Side-chain swaps in an antibody Fv directed at a Neisseriaceae winged helix-turn-helix domain-containing protein

Target sequence: MKFPPFTDNSQSGEILSILTAGGTLTHREAMQLGIMCFTARITEIRAAGYNVICHMETSKNKHGKPIKYGRYSLIKGGSHE

Starting Fv: VH: QVQLQQPGAELVKPGASVKMSCKASGYTFTHANDTWVKQRPGQGLEWIGDINPGINEINYNEKFKSKATLTVDTSSSTAYMQLRSLTSEDSAVYYCARQVFDIKELKEPSNYWGQGTSVTVSS VL: DIVLTQSPVSLAVSLGQRATISCRASESGSRFVVRLMYWYQQKPGQAPKLLIYRAKKVASGIPARFSGSGSRTDFTLTIHPVEADDVATYYCQQKNFFVDTFGGGTKLEIK

Predicted structure:
Amino acid sequence: MKFPPFTDNSQSGEILSILTAGGTLTHREAMQLGIMCFTARITEIRAAGYNVICHMETSKNKHGKPIKYGRYSLIKGGSHE
Amino acid sequence: QVQLQQPGAELVKPGASVKMSCKASGYTFTHANDTWVKQRPGQGLEWIGDINPGINEINYNEKFKSKATLTVDTSSSTAYMQLRSLTSEDSAVYYCARQVFDIKELKEPSNYWGQGTSVTVSS
Amino acid sequence: DIVLTQSPVSLAVSLGQRATISCRASESGSRFVVRLMYWYQQKPGQAPKLLIYRAKKVASGIPARFSGSGSRTDFTLTIHPVEADDVATYYCQQKNFFVDTFGGGTKLEIK
């Protein structure tokens, strides 16, 4: 088990706390939290050994047209040493 | 508003199985994990496991791994827990709970609980 | 496995005074990114209600007289001033990368 390079109050720490608690996040939701470089934060979390997966969802935009986007979840106990 | 609806009571015989439901409304079912908790009369809370309905990922407390099976039906927004080989020690209230994304508060999930299902195993 | 030990098992506190409830983890969460320590209030016949999340943050709709503190293995829920509506059992919970664990509970009474 690796210790991460970031604190609980960092953006990566905040994301990880939400995911560990059983929540999920999209890029859009992360932007609403003020996390503008979500992809970079996910890369950091994965580099620390956490198994964060992206599952594609479909929704409708404001014009009713189908769109696809990723929703991120943590798989617990799956980390690599 | 988020609601988790559970049946109020189940009376079952020793050795049988019971499957209880947790019907979710007021948010998108696949956006948060469903968590199950046991509470025997006059005793504390005990985590059974959780399930991510979006990816069907399940985590069990080792104590309950041979006792409980968690499933979901996304078309009905319902989580299920089946308990098997019931004994008097399984008589308890069983809660489902969910942490739901809350855009108002730093996105820490709001924590919602069902009213609990009281399981009585009669000998 | 992590064991959460709450103390005291029960306490009685006069209206307007301070109640202090401790939760101690059997091992440090400092080896993990996130220490998700939660505090819940449960009244008889009701489901638990979230008071504190991430050790120190007060949940939406919870009065400011509830506060959480602590780090590593030692965590505290403080209620000040205590009001009659606070009669309940209080549980700590730790979520981590592997397991989810509750403390044994602390009953709070007024007197």

Numbering is sequential along each chain. The site spans a helix and loop at target L16 to T24, strand residues including Y50, I53, H55, R71 and S73, and the I75 to G77 loop. At the start, heavy-chain CDR-H1 meets target G22, T24, E57 and R71, and CDR-H2 lies against the strands and the following loop. Light-chain CDR-L1 covers the helix, and CDR-L3 reaches target Y50 and G77. All structures and effects are computed, and none has experimental confirmation. Each design derives from the template, the best sequence up to that point.

Carrying heavy-chain I55L and L106P with light-chain V33S, design 1 is predicted to bind far more weakly than the starting template. In the template, heavy-chain I55 rests on target I53 and H55, heavy-chain L106 grazes target L33, and light-chain V33 meets target L16. The variant has no reliable pose. Proline may distort CDR-H3, but its effect cannot be separated from the other swaps.

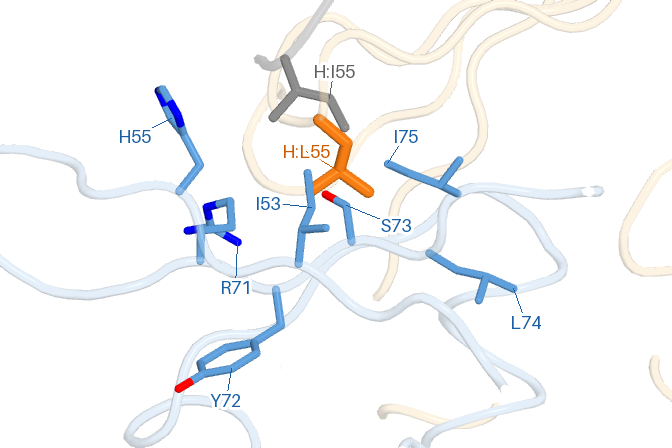
Heavy-chain I55L overlaid on the template pose, with the old side chain gray, the new one orange, and target residues including I53, H55 and S73 blue. In every panel, a dashed line is a polar contact in that particular model; some don't hold up in repeat predictions, and the text doesn't count them.

For heavy-chain G54S and light-chain Y38H in design 2, the takeaway is that predicted binding deteriorates. The backbone of heavy-chain G54 hydrogen-bonds to target H55, and light-chain Y38 brushes target A21. Serine could alter the CDR-H2 turn, and histidine is more polar than tyrosine, but the new placement is too uncertain to implicate either. The template stands.

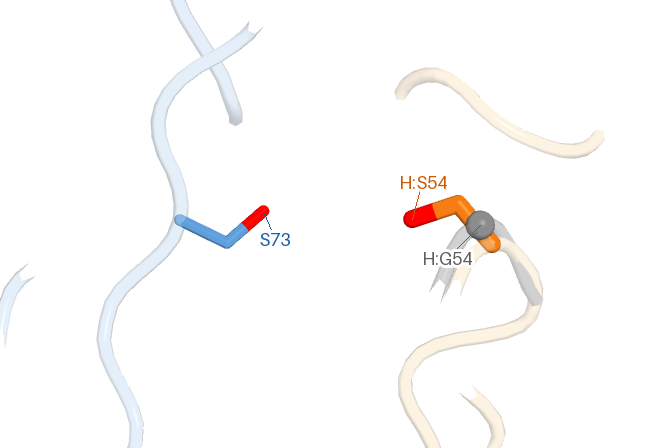
Heavy-chain G54S beside target S73.

Modelled binding with light-chain R31N, V34A and Y38F, design 3, roughly holds. Light-chain V34 gives up its packing against target L16 and S17, and the other two positions lose faint contacts with the target's N-terminus and A21. The pose shifts, taking light-chain F97 off target G77 and bringing light-chain D100 into a salt bridge with target K76. This gain may offset the losses, but the swaps are not kept.

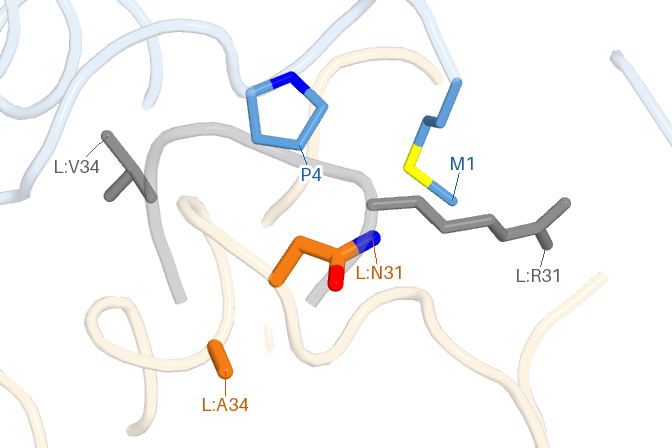
Light-chain R31N and V34A with target M1 and P4, the template overlaid on the new pose.

Once heavy-chain N52Y and light-chain F98W are introduced in design 4, the predicted interaction weakens sharply. Heavy-chain N52 hydrogen-bonds to target S73, while light-chain F98 lies against target M1 and G77. Both replacements are larger, so crowding is plausible, although no dependable pose is available to show it. Both are discarded.

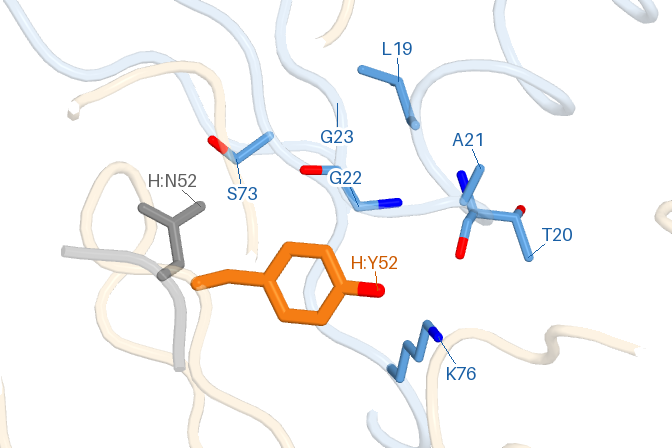
Heavy-chain N52Y overlaid on the template pose, among target L19 to G23, S73 and K76.

In design 5, the heavy-chain E57N and K104Y variant, predicted recognition of the target is improved over the template. Heavy-chain position 57 contacts target I75 as either glutamate or asparagine, and position 104 makes no lasting contact in either form, so the contacts do not explain the gain. A neutral amide may suit the nonpolar neighbour better than a carboxylate does. Both swaps enter the template.

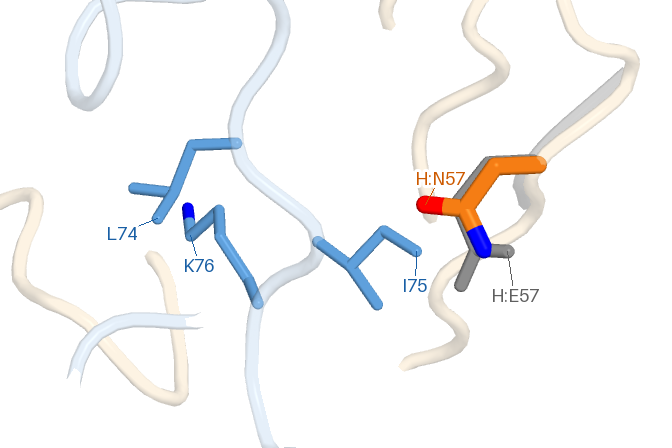
Heavy-chain E57N beside target L74, I75 and K76.

Design 6, with heavy-chain N33D and light-chain D100Y, registers as a large predicted regression from the template. Heavy-chain N33 sits against target G22, their backbones hydrogen-bonded, whereas light-chain D100 has no stable target contact. Placing a charge so close to the target backbone could be costly, but the variant cannot be placed reliably and the tyrosine may also contribute. Neither swap is retained.

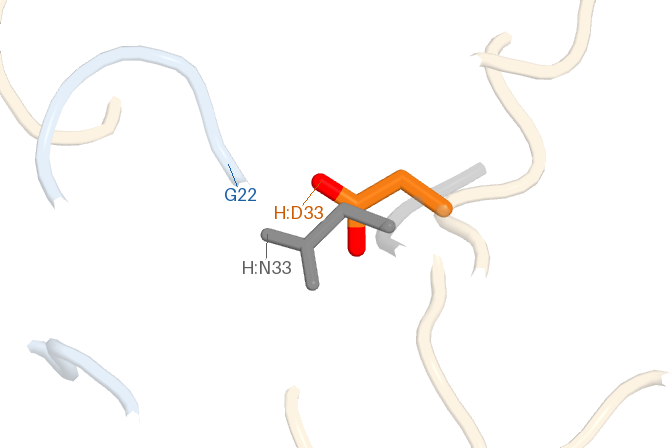
Heavy-chain N33D beside target G22.

Carrying heavy-chain G54L, I55N and I103L, design 7 forms a stronger predicted interaction than the template and replaces it. Where glycine only skims target H55, heavy-chain L54 packs against target T24, H55 and R71. Heavy-chain N55 keeps the contact with target I53, trades H55 for I75, and hydrogen-bonds to S73 and the L74 backbone. Heavy-chain position 103 stays on target E29.

Heavy-chain N57 also gains a hydrogen bond to the target K76 backbone, while heavy-chain N52 loses its bond to target S73 and light-chain V33 leaves target L16. The added packing and polar pairing in CDR-H2 probably account for the improvement, though no swap is isolated.

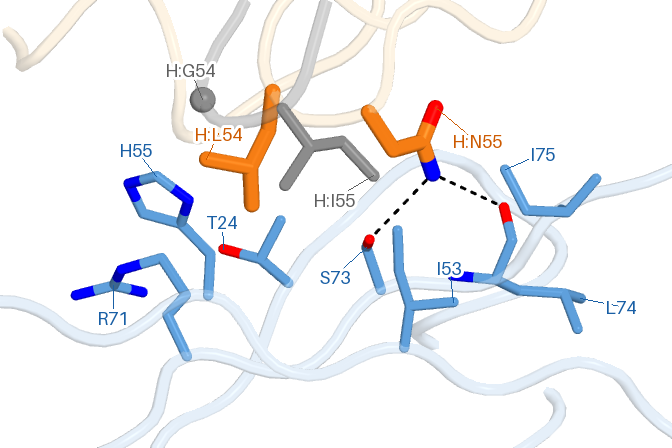
Heavy-chain I55N and G54L among target T24, I53, H55, R71 and S73 to I75.

For heavy-chain L54I with light-chain L36I and F98I in design 8, the finding is that computed binding deteriorates greatly. In the template, heavy-chain L54 spans target T24, H55 and R71, light-chain L36 covers target S17, T20 and A21, and light-chain F98 meets target H80. Isoleucine branches closer to the backbone and may fit these surfaces poorly, but no trustworthy pose emerges. The template is unchanged.

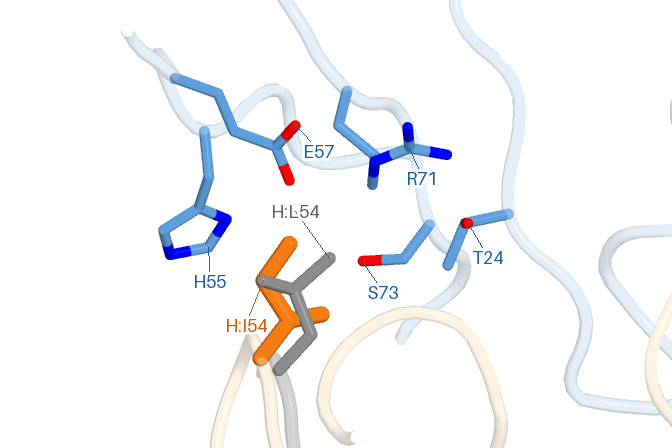
Heavy-chain L54I with target T24, H55, E57, R71 and S73.

Predicted binding with heavy-chain N57I and light-chain L36F, design 9, worsens markedly. Heavy-chain N57 touches target I75 and bonds to the K76 backbone, and an isoleucine side chain cannot hydrogen-bond. Phenylalanine may also be too bulky where light-chain L36 meets the target helix. With the pose unresolved, both remain inferences, and the swaps are dropped.

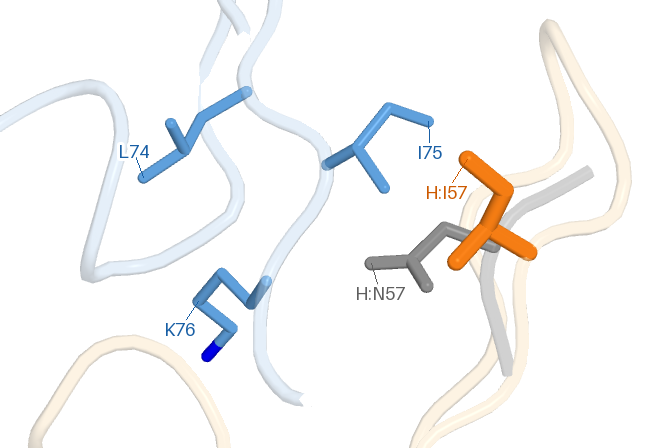
Heavy-chain N57I overlaid on the template pose, beside target L74, I75 and K76.

Once heavy-chain H31K and light-chain V33L are introduced in design 10, the modelled interaction weakens greatly. Heavy-chain H31 hydrogen-bonds to target E57 and R71, whereas lysine makes only backbone-mediated bonds with target T24. Light-chain position 33 exchanges a slight touch on target Y50 for packing on F3. The pose moves, separating heavy-chain L54 from target T24 and heavy-chain N55 from target L74 and I75. Repulsion between the lysine and target R71 is one possible cause. The template stays.

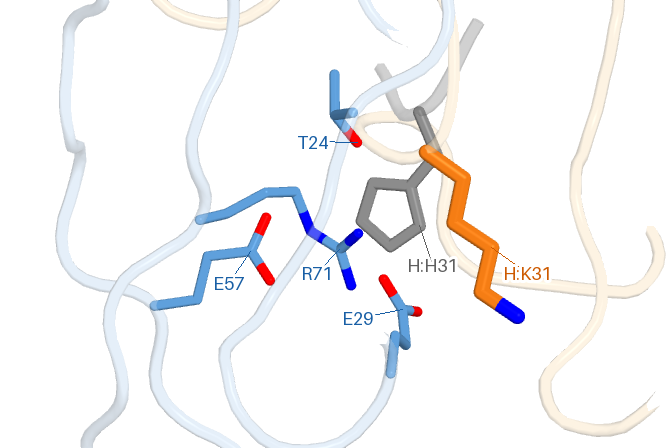
Heavy-chain H31K with target T24, E29, E57 and R71.

In design 11, the light-chain V33G and F97V variant, computed recognition is better than in the template. Light-chain F97 contacts target M1, Y50, L74, K76 and G77, whereas valine packs against just F3 and Y50 and preserves the backbone hydrogen bond to G77. Light-chain position 33 remains marginal. Elsewhere, heavy-chain D50 gains a salt bridge to target K76 and light-chain R54 regains a bond to the target D8 backbone, while heavy-chain H31 loses its bond to target E57. The smaller side chains may together let the Fv settle more favorably, and both are carried forward.

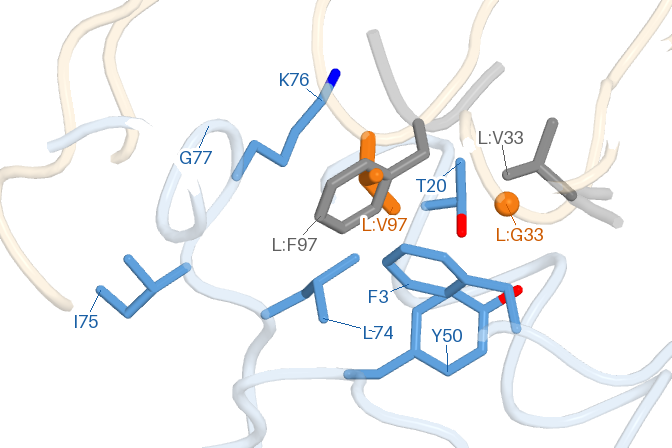
Light-chain F97V and V33G among target F3, T20, Y50 and L74 to G77.

For heavy-chain L54Y and light-chain F98K in design 12, the upshot is a steep decline in predicted binding. Tyrosine may overfill the space that leucine occupies against target T24, H55 and R71. Lysine replaces a ring resting on target G77 and could bring positive charge near target K76. No credible pose distinguishes these explanations, and neither swap is kept.

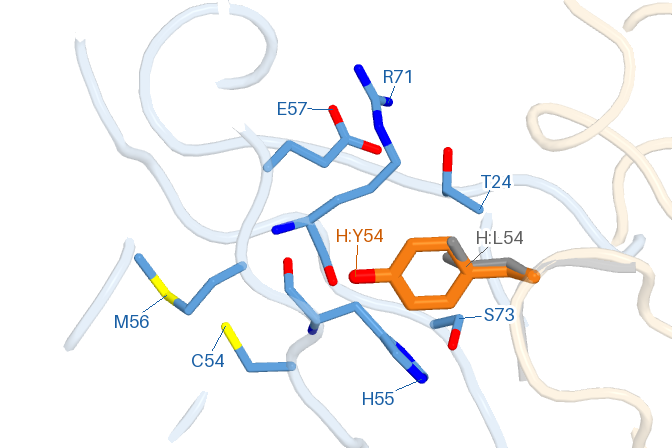
Heavy-chain L54Y overlaid on the template pose, with target residues including T24, H55 and R71.

Computed binding with heavy-chain D50G and light-chain Y38F, design 13, worsens severely. Glycine removes the carboxylate that pairs with target K76, while light-chain Y38 only brushes target A21. Because light-chain Y38F is tolerated in design 3, albeit in another background, the lost salt bridge is the likelier cause. The variant's placement is uncertain, and the template is retained.

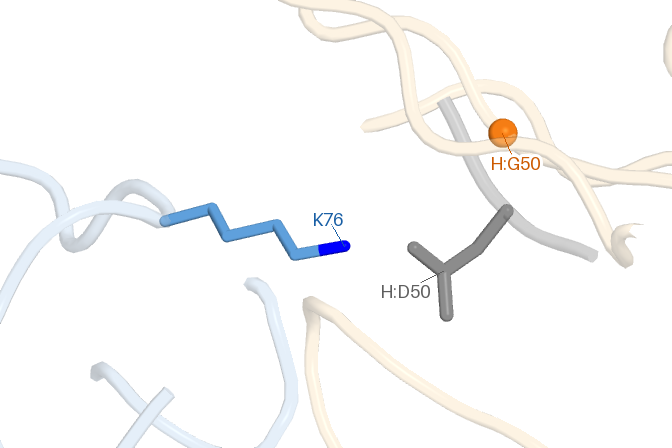
Heavy-chain D50G beside target K76.

Once heavy-chain N52F and L103F are introduced in design 14, the interaction is predicted to become far weaker. Heavy-chain N52 lightly touches target S73 and L74, and heavy-chain L103 rests on target E29, but neither phenylalanine finds a stable contact. In the shifted pose, heavy-chain N33 loses its hold on target G22 and heavy-chain D50 its salt bridge to target K76. Together with design 4, this suggests little room for a ring at heavy-chain position 52. The swaps are rejected.

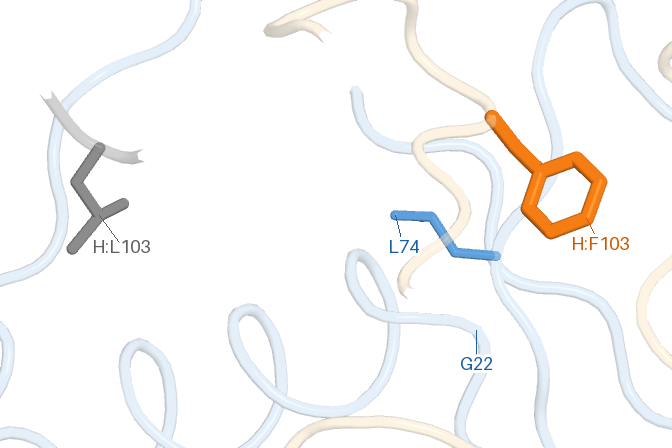
Heavy-chain L103F with target G22 and L74, the template overlaid on the new pose.

In design 15, combining heavy-chain K107E with light-chain R31Y and Y38F, predicted recognition is poorer than in the template. Heavy-chain K107 lies at the edge of target E14 and L33, and glutamate there puts like charges close together, probably repelling E14. The light-chain swaps lose faint contacts with target F3 and A21. Heavy-chain L106 gains packing on target E29, but the design is set aside.

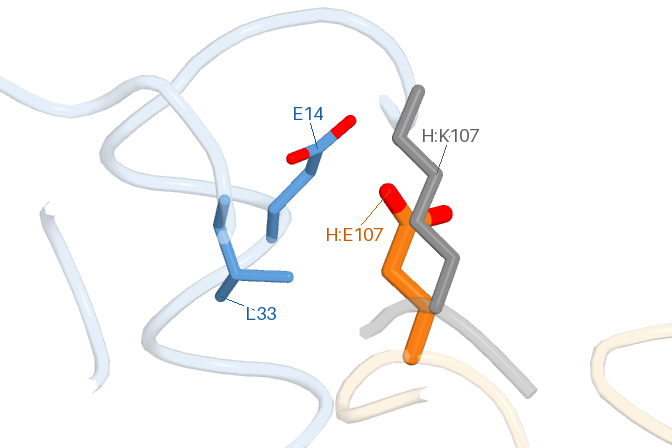
Heavy-chain K107E near target E14 and L33.

Design 16, with heavy-chain A32S, Q99L and F101Y, registers essentially no predicted change from the template. Heavy-chain position 32 still skims target G22, and heavy-chain L99 firms up a slight contact with target A21. Heavy-chain Y101 keeps target I18 but loses A21 and G23, while heavy-chain H31 gains a backbone-mediated bond with target T24. Gains and losses appear to cancel, and the swaps are not adopted.

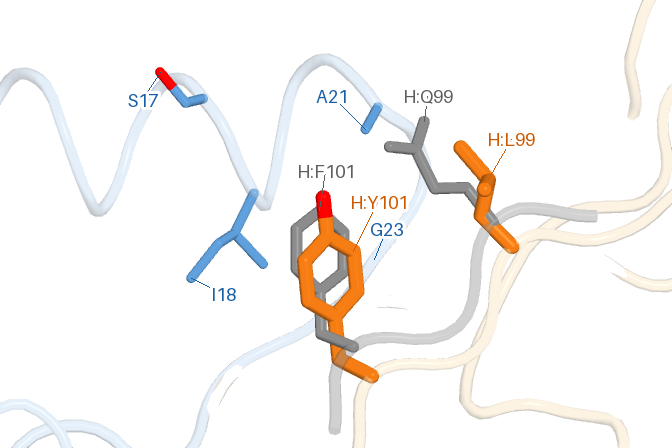
Heavy-chain F101Y and Q99L with target S17, I18, A21 and G23.

The best overall is design 11, which has a confidently modelled interface and is predicted to bind far better than the starting Fv. It carries heavy-chain G54L, I55N, E57N, I103L and K104Y, and light-chain V33G and F97V.

Final Fv: VH: QVQLQQPGAELVKPGASVKMSCKASGYTFTHANDTWVKQRPGQGLEWIGDINPLNNNINYNEKFKSKATLTVDTSSSTAYMQLRSLTSEDSAVYYCARQVFDLYELKEPSNYWGQGTSVTVSS VL: DIVLTQSPVSLAVSLGQRATISCRASESGSRFGVRLMYWYQQKPGQAPKLLIYRAKKVASGIPARFSGSGSRTDFTLTIHPVEADDVATYYCQQKNVFVDTFGGGTKLEIK

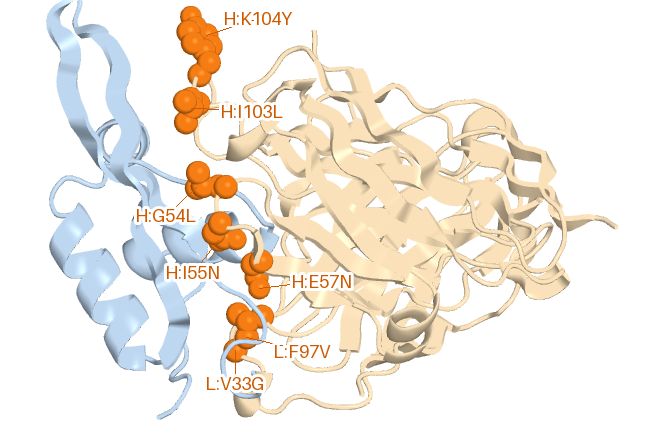
The final complex, with the target pale blue, the Fv pale orange, and side chains that differ from the start as orange spheres.

Against this target, the predictions favor a CDR-H2 that combines packing with polar pairing. That means leucine at heavy-chain 54 against target T24, H55 and R71, asparagines at heavy-chain 55 and 57 for target S73 and the L74 and K76 backbones, and aspartate at heavy-chain 50 opposite target K76. Heavy-chain H31 and N33 hold target R71 and G22. Nonpolar side chains at heavy-chain 101 and light-chain 34 and 36 cover the target helix, where light-chain R54 pairs with target E14. A compact valine at light-chain 97, alongside glycine at 33, suits target F3 and Y50, with light-chain F98 kept on target G77.

The predictions disfavor designs with rings at heavy-chain 52, serine, isoleucine or tyrosine at 54, lysine at 31, acidic residues at 33 or 107, or loss of the carboxylate at 50. The same holds for the replacements tried at light-chain 36 and 98. Since every design combines swaps, each single-position preference remains an inference.